Target, a DUF6673 domain-containing protein: MRANVSGKKIDSIRVDTGVKKIEVNDEGETISLNFADQSFPARYFAMVDEFQAQQDVFRQEAEQLDREREEKKLSEYDHSRKVAAFNLKIHEFFKDRVDGLFGEGTCRKVFGDIVPSLDLYVDFINQLAPYFEKYSKERQKKLMQKYNPKRKGNV

Starting minibinder, 87 residues: NLKTFPDFMQLFVLLFKFQAAMFNYRNVLINADDPNSEEVKKAEKEKKKTRKQYIKFLKKMLKKAKKEGDDEEVQRLIELLKKAKAM

The site is a long, mostly helical and largely hydrophobic surface. The binder's first helix runs along it, from target Phe58, Phe86 and Ile90, past Phe51 and Ile125 in the middle, to Phe35, Phe40 and Pro41. Polar target residues such as Gln55, Asp119, Asn126 and Glu133 also meet the binder, whose other two helices add little contact.

All structures and binding effects here come from computational prediction, not from laboratory measurement. Each step mutates the working design, meaning the best binder so far.

## Step 1: K3I and F16W

Q: Binder Lys3, in the opening loop, grazes target Asp66 and Glu70, while binder Phe16 nestles among target Tyr44, Met47, Val48, Phe51 and Ile125. Is a variant with K3I and F16W predicted to at least match the start?

A: No, it falls far short, and the complex cannot be modelled reliably. Tryptophan may be too bulky for this central pocket, though either mutation could contribute.

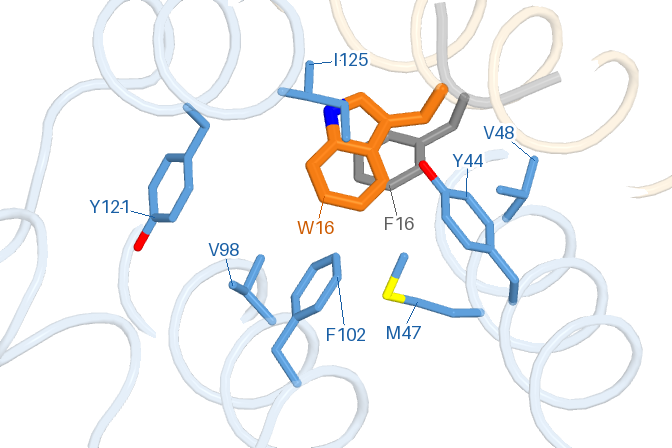
F16W among target Tyr44, Met47, Val48 and Ile125, with the old side chain gray, the new one orange and target residues blue. Here and below, any dashes link polar atoms that lie close in one sampled model; the discussion ignores those that don't recur across predictions.

## Step 2: A20E and R76A

Q: Binder Ala20 lies against target Tyr44 and Phe45; Arg76, on the binder's third helix, has no lasting target contact. Is predicted binding lower or higher after A20E and R76A?

A: Much lower, with no dependable placement of the binder. A charged glutamate probably suits the aromatic surface poorly, but its effect is not isolated.

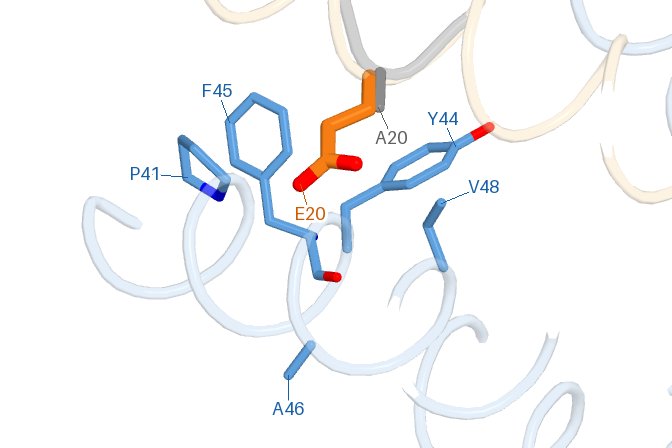
A20E, overlaid on the earlier pose, near target Tyr44, Phe45 and Val48.

## Step 3: F23D

Q: Binder Phe23 rests on target Phe35, Phe40 and Pro41. Imagine changing only this residue, by F23D. How would the computed affinity compare?

A: It is predicted to be far lower, and the bound arrangement becomes uncertain. Aspartate likely leaves this hydrophobic cluster uncovered and pays a price for shedding water beside it.

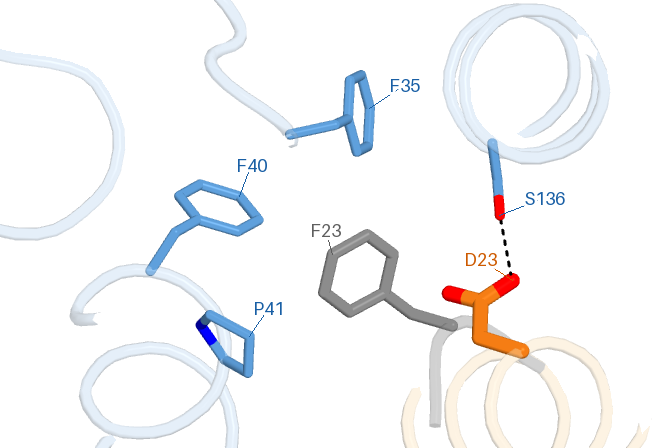
F23D beside target Phe35, Phe40 and Pro41.

## Step 4: K3W

Q: Binder Lys3 only brushes target Asp66 and Glu70. Does K3W favor or disfavor modelled binding?

A: The prediction disfavors it. Tryptophan finds no stable partner, binder Leu2 loses target Leu65 and Phe86, and binder Met9 loses target Leu118. A positive charge may suit these acidic neighbors better than a hydrophobic side chain does.

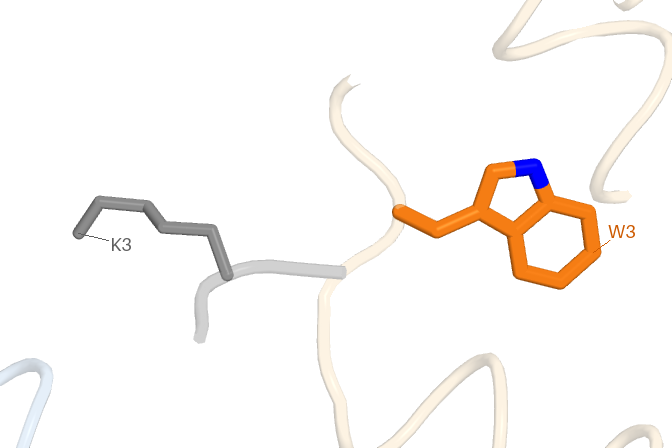
K3W, with the old binder overlaid on the new pose and no target residue near enough to draw.

## Step 5: L15I

Q: Binder Leu15, midway along the first helix, touches target Ile125 and Asn126. How is predicted binding affected by L15I?

A: It isn't, really. Isoleucine keeps both contacts, suggesting that either of these equally sized hydrophobic residues fits. The working design retains leucine.

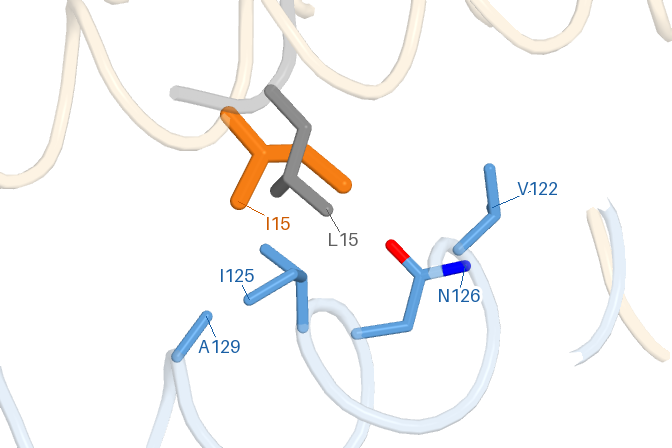
L15I near target Val122, Ile125 and Asn126.

## Step 6: F5A and K17Q

Q: Binder Phe5 sits among target Phe58, Phe86, Ile90 and Leu118, and binder Lys17 lies along target Val48 and Gln52. Do F5A and K17Q give a stronger predicted binder?

A: No, it is modelled as weaker. Alanine only skims target Leu118, and glutamine hardly reaches the lysine's partners. Removing the ring from its hydrophobic pocket is a plausible cause, although K17Q may share the blame.

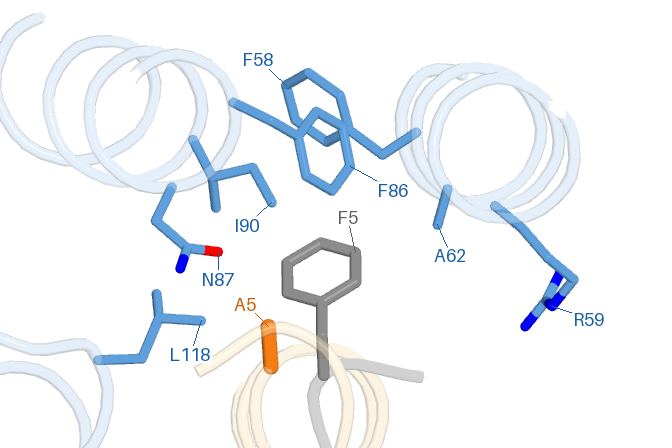
F5A among target Phe58, Phe86, Ile90 and Leu118.

## Step 7: V13T and K17T

Q: Binder Val13 contacts target Phe51 and Gln52; one turn along, Lys17 meets target Val48 and Gln52. With V13T and K17T, does predicted binding clear the bar set by the working design?

A: No, it falls short. Binder Thr13 hydrogen-bonds to target Gln55 and binder Thr17 to target Gln52, but these positions let go of target Phe51 and Val48. The new bonds apparently do not repay the lost hydrophobic contact.

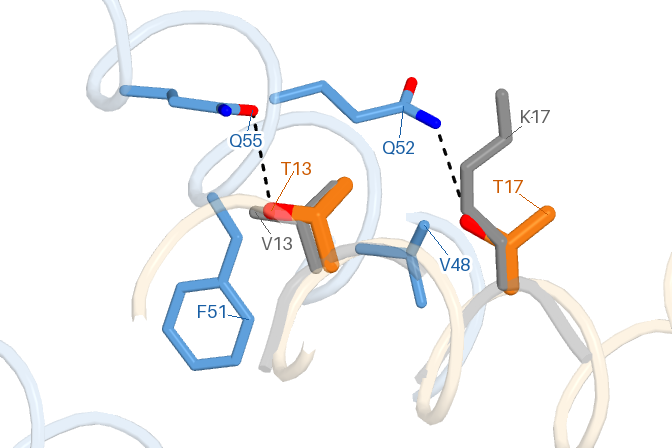
V13T and K17T facing target Val48, Phe51, Gln52 and Gln55.

## Step 8: R26Y

Q: Binder Arg26, late in the first helix, forms a salt bridge with target Glu133 and touches target Ser136 and Lys137. Is computed binding lower or higher after R26Y?

A: Much higher, so R26Y enters the working design. Tyrosine lies against target Phe132, Glu133 and Ser136, and binder Met22 gains target Ala129, though some contacts with target Leu118 and Val122 lapse. Adding an aromatic surface and removing repulsion from target Lys137 probably outweigh the lost salt bridge.

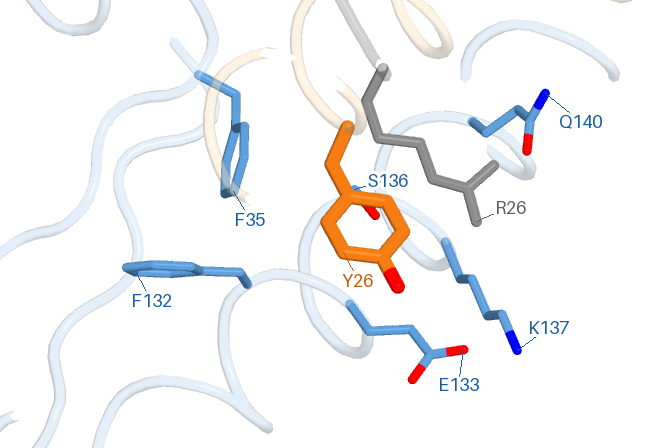
R26Y beside target Phe132, Glu133, Ser136 and Lys137.

## Step 9: P6A

Q: Binder Pro6, near the beginning of the first helix, leans on target Arg59. How would a version differing only by P6A compare in predicted affinity?

A: Its computed affinity is far lower. Alanine holds no consistent contact, and neighboring binder Phe5 loses target Arg59 and Phe86. Proline's rigid ring may shape the start of the helix and so position that phenylalanine.

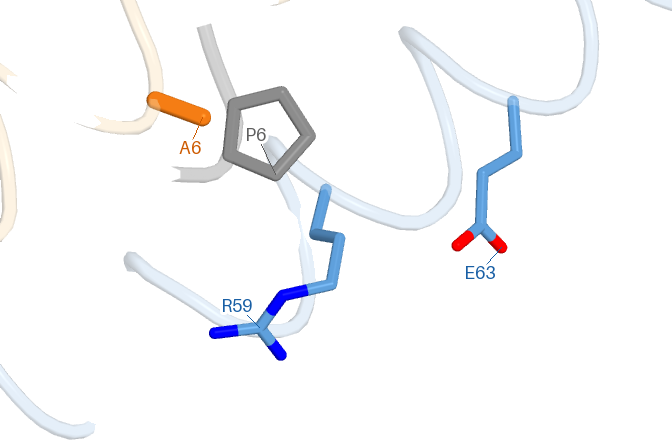
P6A near target Arg59 and Glu63.

## Step 10: L2E

Q: Leu2, in the binder's opening loop, tucks against target Ala62, Leu65, Asp66, Val83 and Phe86. Does L2E favor or disfavor predicted binding?

A: It disfavors it. Glutamate merely grazes target Asp66 and Arg69. Binder Thr4 gains hydrogen bonds to target Asp66, but binder Phe5 loses target Phe86 and Ile90. Leucine seems to be a hydrophobic anchor that a carboxylate cannot replace.

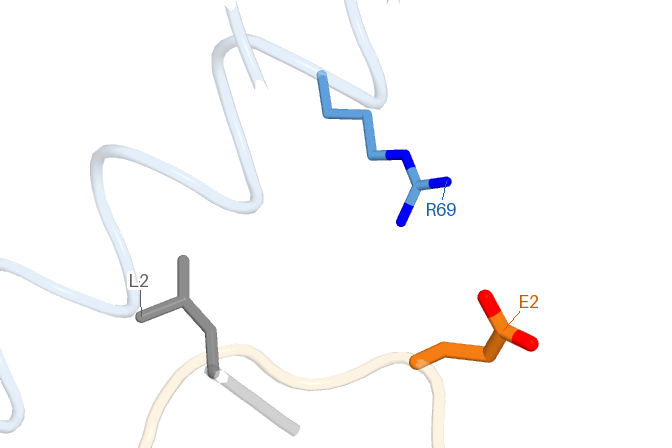
L2E near target Arg69, with the old binder overlaid on the new pose.

## Step 11: M22I and F23Y

Q: Binder Met22 touches target Ala129 and Phe132, and binder Phe23 meets target Phe35, Phe40, Pro41 and Phe132. How do M22I and F23Y affect modelled binding?

A: Negatively. Tyrosine keeps the ring's contacts and hydrogen-bonds to the backbone of target Asn34. However, binder Ile22 and Gln19 are out of contact with target Ala129, and binder Arg76 loses a salt bridge to target Asp119. These losses may outweigh the new bond, but neither mutation can be singled out.

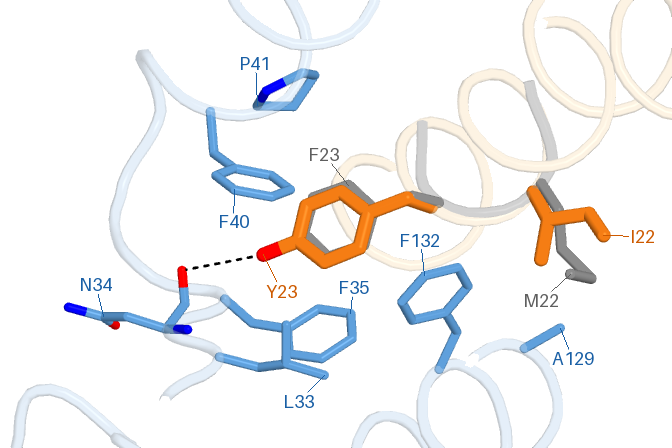
M22I and F23Y near target Asn34, Phe35, Ala129 and Phe132.

## Step 12: N1S and Q19S

Q: Asn1, at the binder's tip, has no regular partner, while binder Gln19 now lies against target Ile125 and Ala129. Is the variant with N1S and Q19S expected to bind more strongly?

A: Yes, it is predicted to be stronger, and both mutations are carried forward. Binder Ser19 hydrogen-bonds to target Tyr44, and binder Ser1 brushes target Asp66 and His79. The opening loop also gains a backbone hydrogen bond to target Asp66 and a salt bridge from its Lys3 to target Glu70. The benefit could come from a closer fit at position 19, a better seated loop, or both.

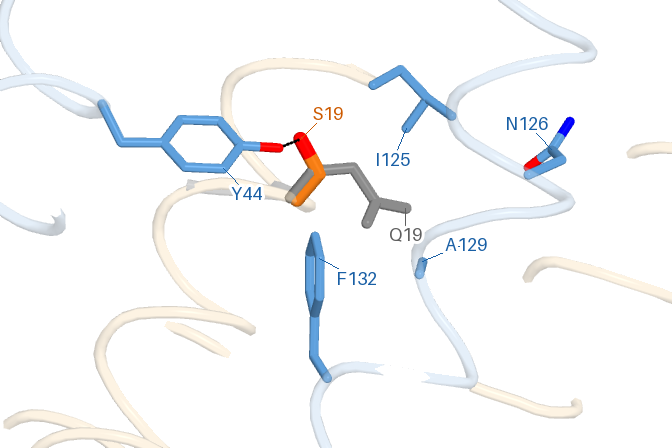
Q19S near target Tyr44, Ile125 and Ala129.

## Step 13: A20P and I30A

Q: Binder Ala20 faces target Tyr44 and Phe45, and binder Ile30 contacts target Ser136, Arg139 and Gln140. Are A20P and I30A predicted to leave the binder at least as good as the working design?

A: No, it falls short by a wide margin. Proline keeps alanine's partners and adds target Val48, binder Ala30 trades target Gln140 for Phe35, and binder Phe12 loses target Phe51. Lacking a backbone NH, a mid-helix proline probably distorts the helix, though shrinking residue 30 may also cost something.

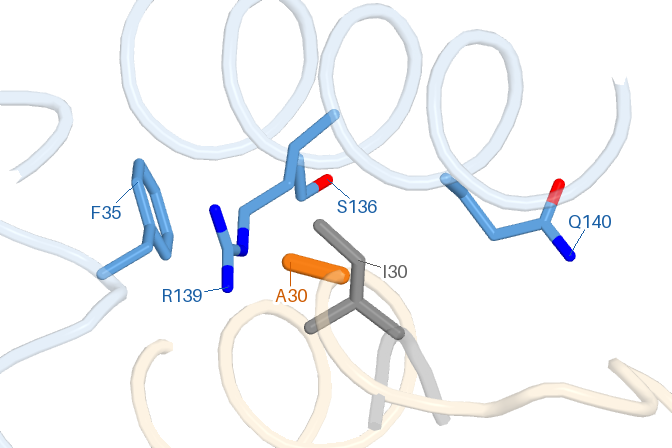
I30A near target Phe35, Ser136, Arg139 and Gln140.

## Step 14: P6L and M9F

Q: Binder Pro6 touches target Arg59, and binder Met9 reaches target Gln55 and Phe94. Is predicted binding lower or higher after P6L and M9F?

A: Lower. Both positions keep their partners, and phenylalanine adds target Phe58 and Ile90. Yet binder Phe5 loses target Phe58, and the opening loop gives up its bonds to target Asp66 and Glu70. The new ring may crowd Phe5, or the helix may need proline's rigidity.

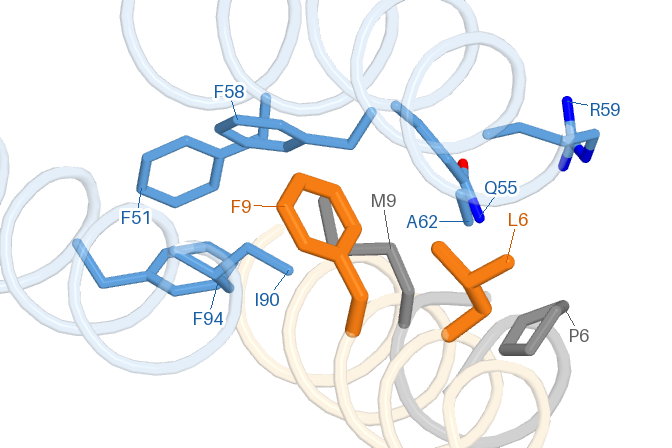
P6L and M9F beside target Gln55, Phe58, Arg59 and Phe94.

## Step 15: F16R and Y54A

Q: Binder Phe16 now sits among target Met47, Phe51, Tyr121 and Ile125; Tyr54, on the binder's second helix, skims target Asn126. Picture the working design with F16R and Y54A. How would its modelled affinity compare?

A: It is predicted to be far lower. Arginine stays in the pocket and hydrogen-bonds to target Tyr44, alanine makes no lasting contact, and binder Leu15 loses target Val122 and Ile125. Burying a charge is a likely penalty, though Y54A may add to it.

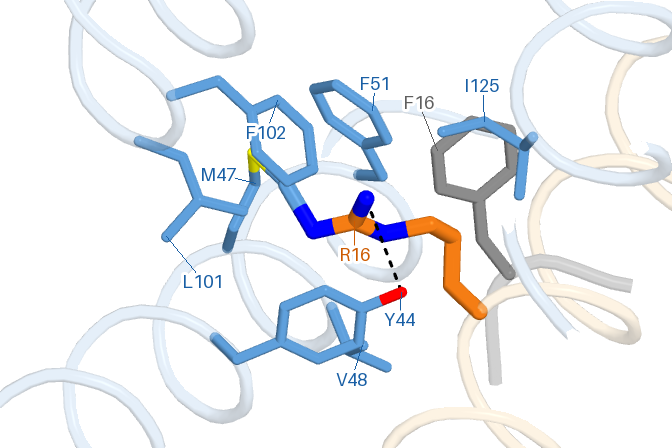
F16R among target Tyr44, Met47, Val48 and Ile125.

## Step 16: F8K and F16L

Q: Binder Phe8 now makes only glancing contact with target Leu118, while binder Phe16 occupies the pocket around target Met47, Phe51 and Ile125. Do F8K and F16L favor or disfavor computed binding?

A: They favor it, and both join the working design. Lysine lies along target Leu118 and forms a salt bridge with target Asp119. Leucine contacts target Met47, Val48, Phe51 and Ile125, while binder Phe12 gains target Val122 and Ile125. Charge pairing and a more compact pocket residue could each be helping.

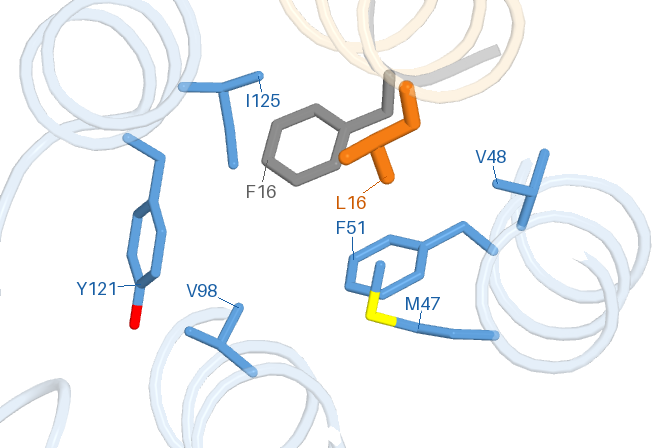
F16L among target Met47, Val48, Phe51 and Ile125.

## Step 17: A20R and L29Q

Q: Binder Ala20 still rests on target Tyr44 and Phe45, and binder Leu29 just reaches target Gln140. Do A20R and L29Q make a stronger predicted binder?

A: No, it is computed to be weaker. Arginine forms a salt bridge with target Asp49 and a hydrogen bond to the backbone of target Phe45, while glutamine grazes target Ser136. However, binder Leu16, Lys17 and Met22 lose target Met47, Val48 and Phe132, respectively. A large residue at position 20 may nudge the helix out of place, although L29Q cannot be excluded.

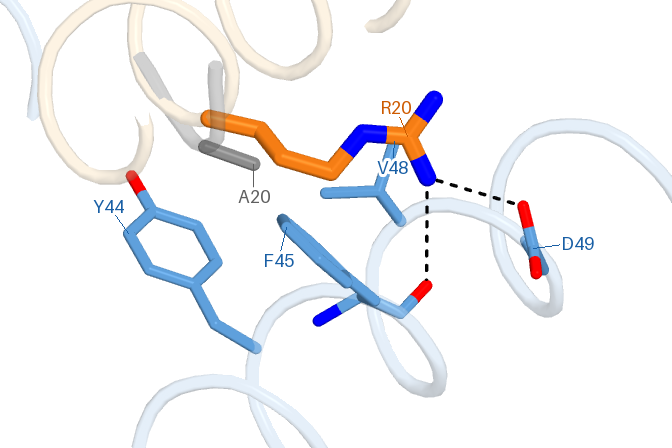
A20R near target Tyr44, Phe45, Val48 and Asp49.

## Step 18: M22I and F23Y

Q: Binder Met22 still touches target Ala129 and Phe132, and binder Phe23 now has target Tyr44 alongside its step 11 partners. How do M22I and F23Y affect predicted binding in this working design?

A: Hardly at all, and they are not kept. Tyrosine preserves the ring's contacts and isoleucine again lacks target Ala129. Binder Lys83 gains a hydrogen bond to target Asn126 as binder Tyr54 loses one. The contacts do not clearly explain the difference from step 11, but the pair's effect appears to depend on the surrounding sequence.

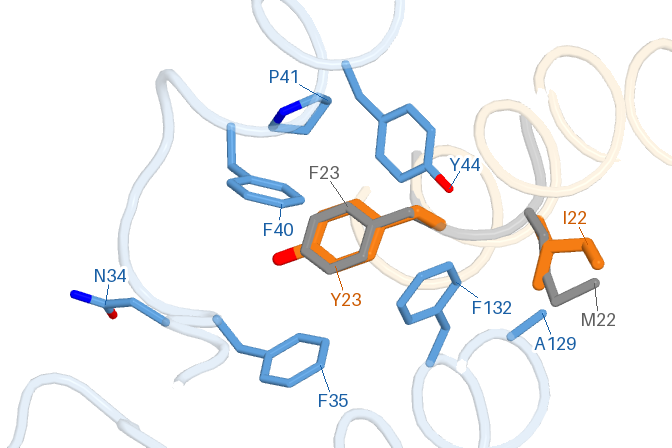
M22I and F23Y near target Phe35, Phe40, Tyr44 and Phe132.

## The resulting design

The best design carries N1S, F8K, F16L, Q19S and R26Y. It is predicted to bind far better than the start, and its interface is modelled with confidence.

Its sequence: SLKTFPDKMQLFVLLLKFSAAMFNYYNVLINADDPNSEEVKKAEKEKKKTRKQYIKFLKKMLKKAKKEGDDEEVQRLIELLKKAKAM

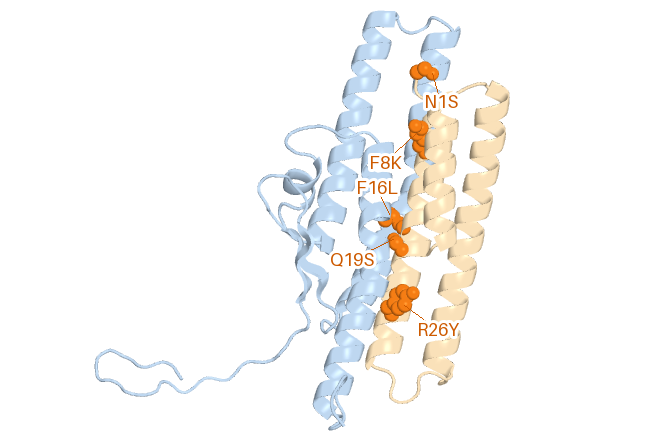
The whole final complex, with the target pale blue, the binder pale orange and side chains that differ from the start as orange spheres.

## What this target wants

The predictions favor an unbroken helix with a hydrophobic face matched to the site. Binder Leu2 and Phe5 cover the patch around target Phe86, apparently helped by binder Pro6. Binder Met9, Phe12, Val13, Leu15 and Leu16 fill the middle, with isoleucine tolerated at 15. Farther along, the predictions prefer a small alanine at 20 and aromatic rings at 23 and 26. Tyrosine at 26 gives the clearest predicted gain from a single mutation.

Polar residues seem to work where they find a partner without displacing that face: binder Lys3 near target Asp66, binder Lys8 at target Asp119 and binder Ser19 at target Tyr44. The last two are supported only by paired mutations.

Single mutations argue against acidic residues at binder positions 2 and 23, tryptophan at 3 and alanine at 6. Paired mutations suggest, less firmly, avoiding a small residue at 5, extra bulk at 9, a polar residue at 13, tryptophan or arginine at 16, and proline or long charged residues at 20. In these predictions, an added hydrogen bond or salt bridge often fails to make up for lost hydrophobic contact.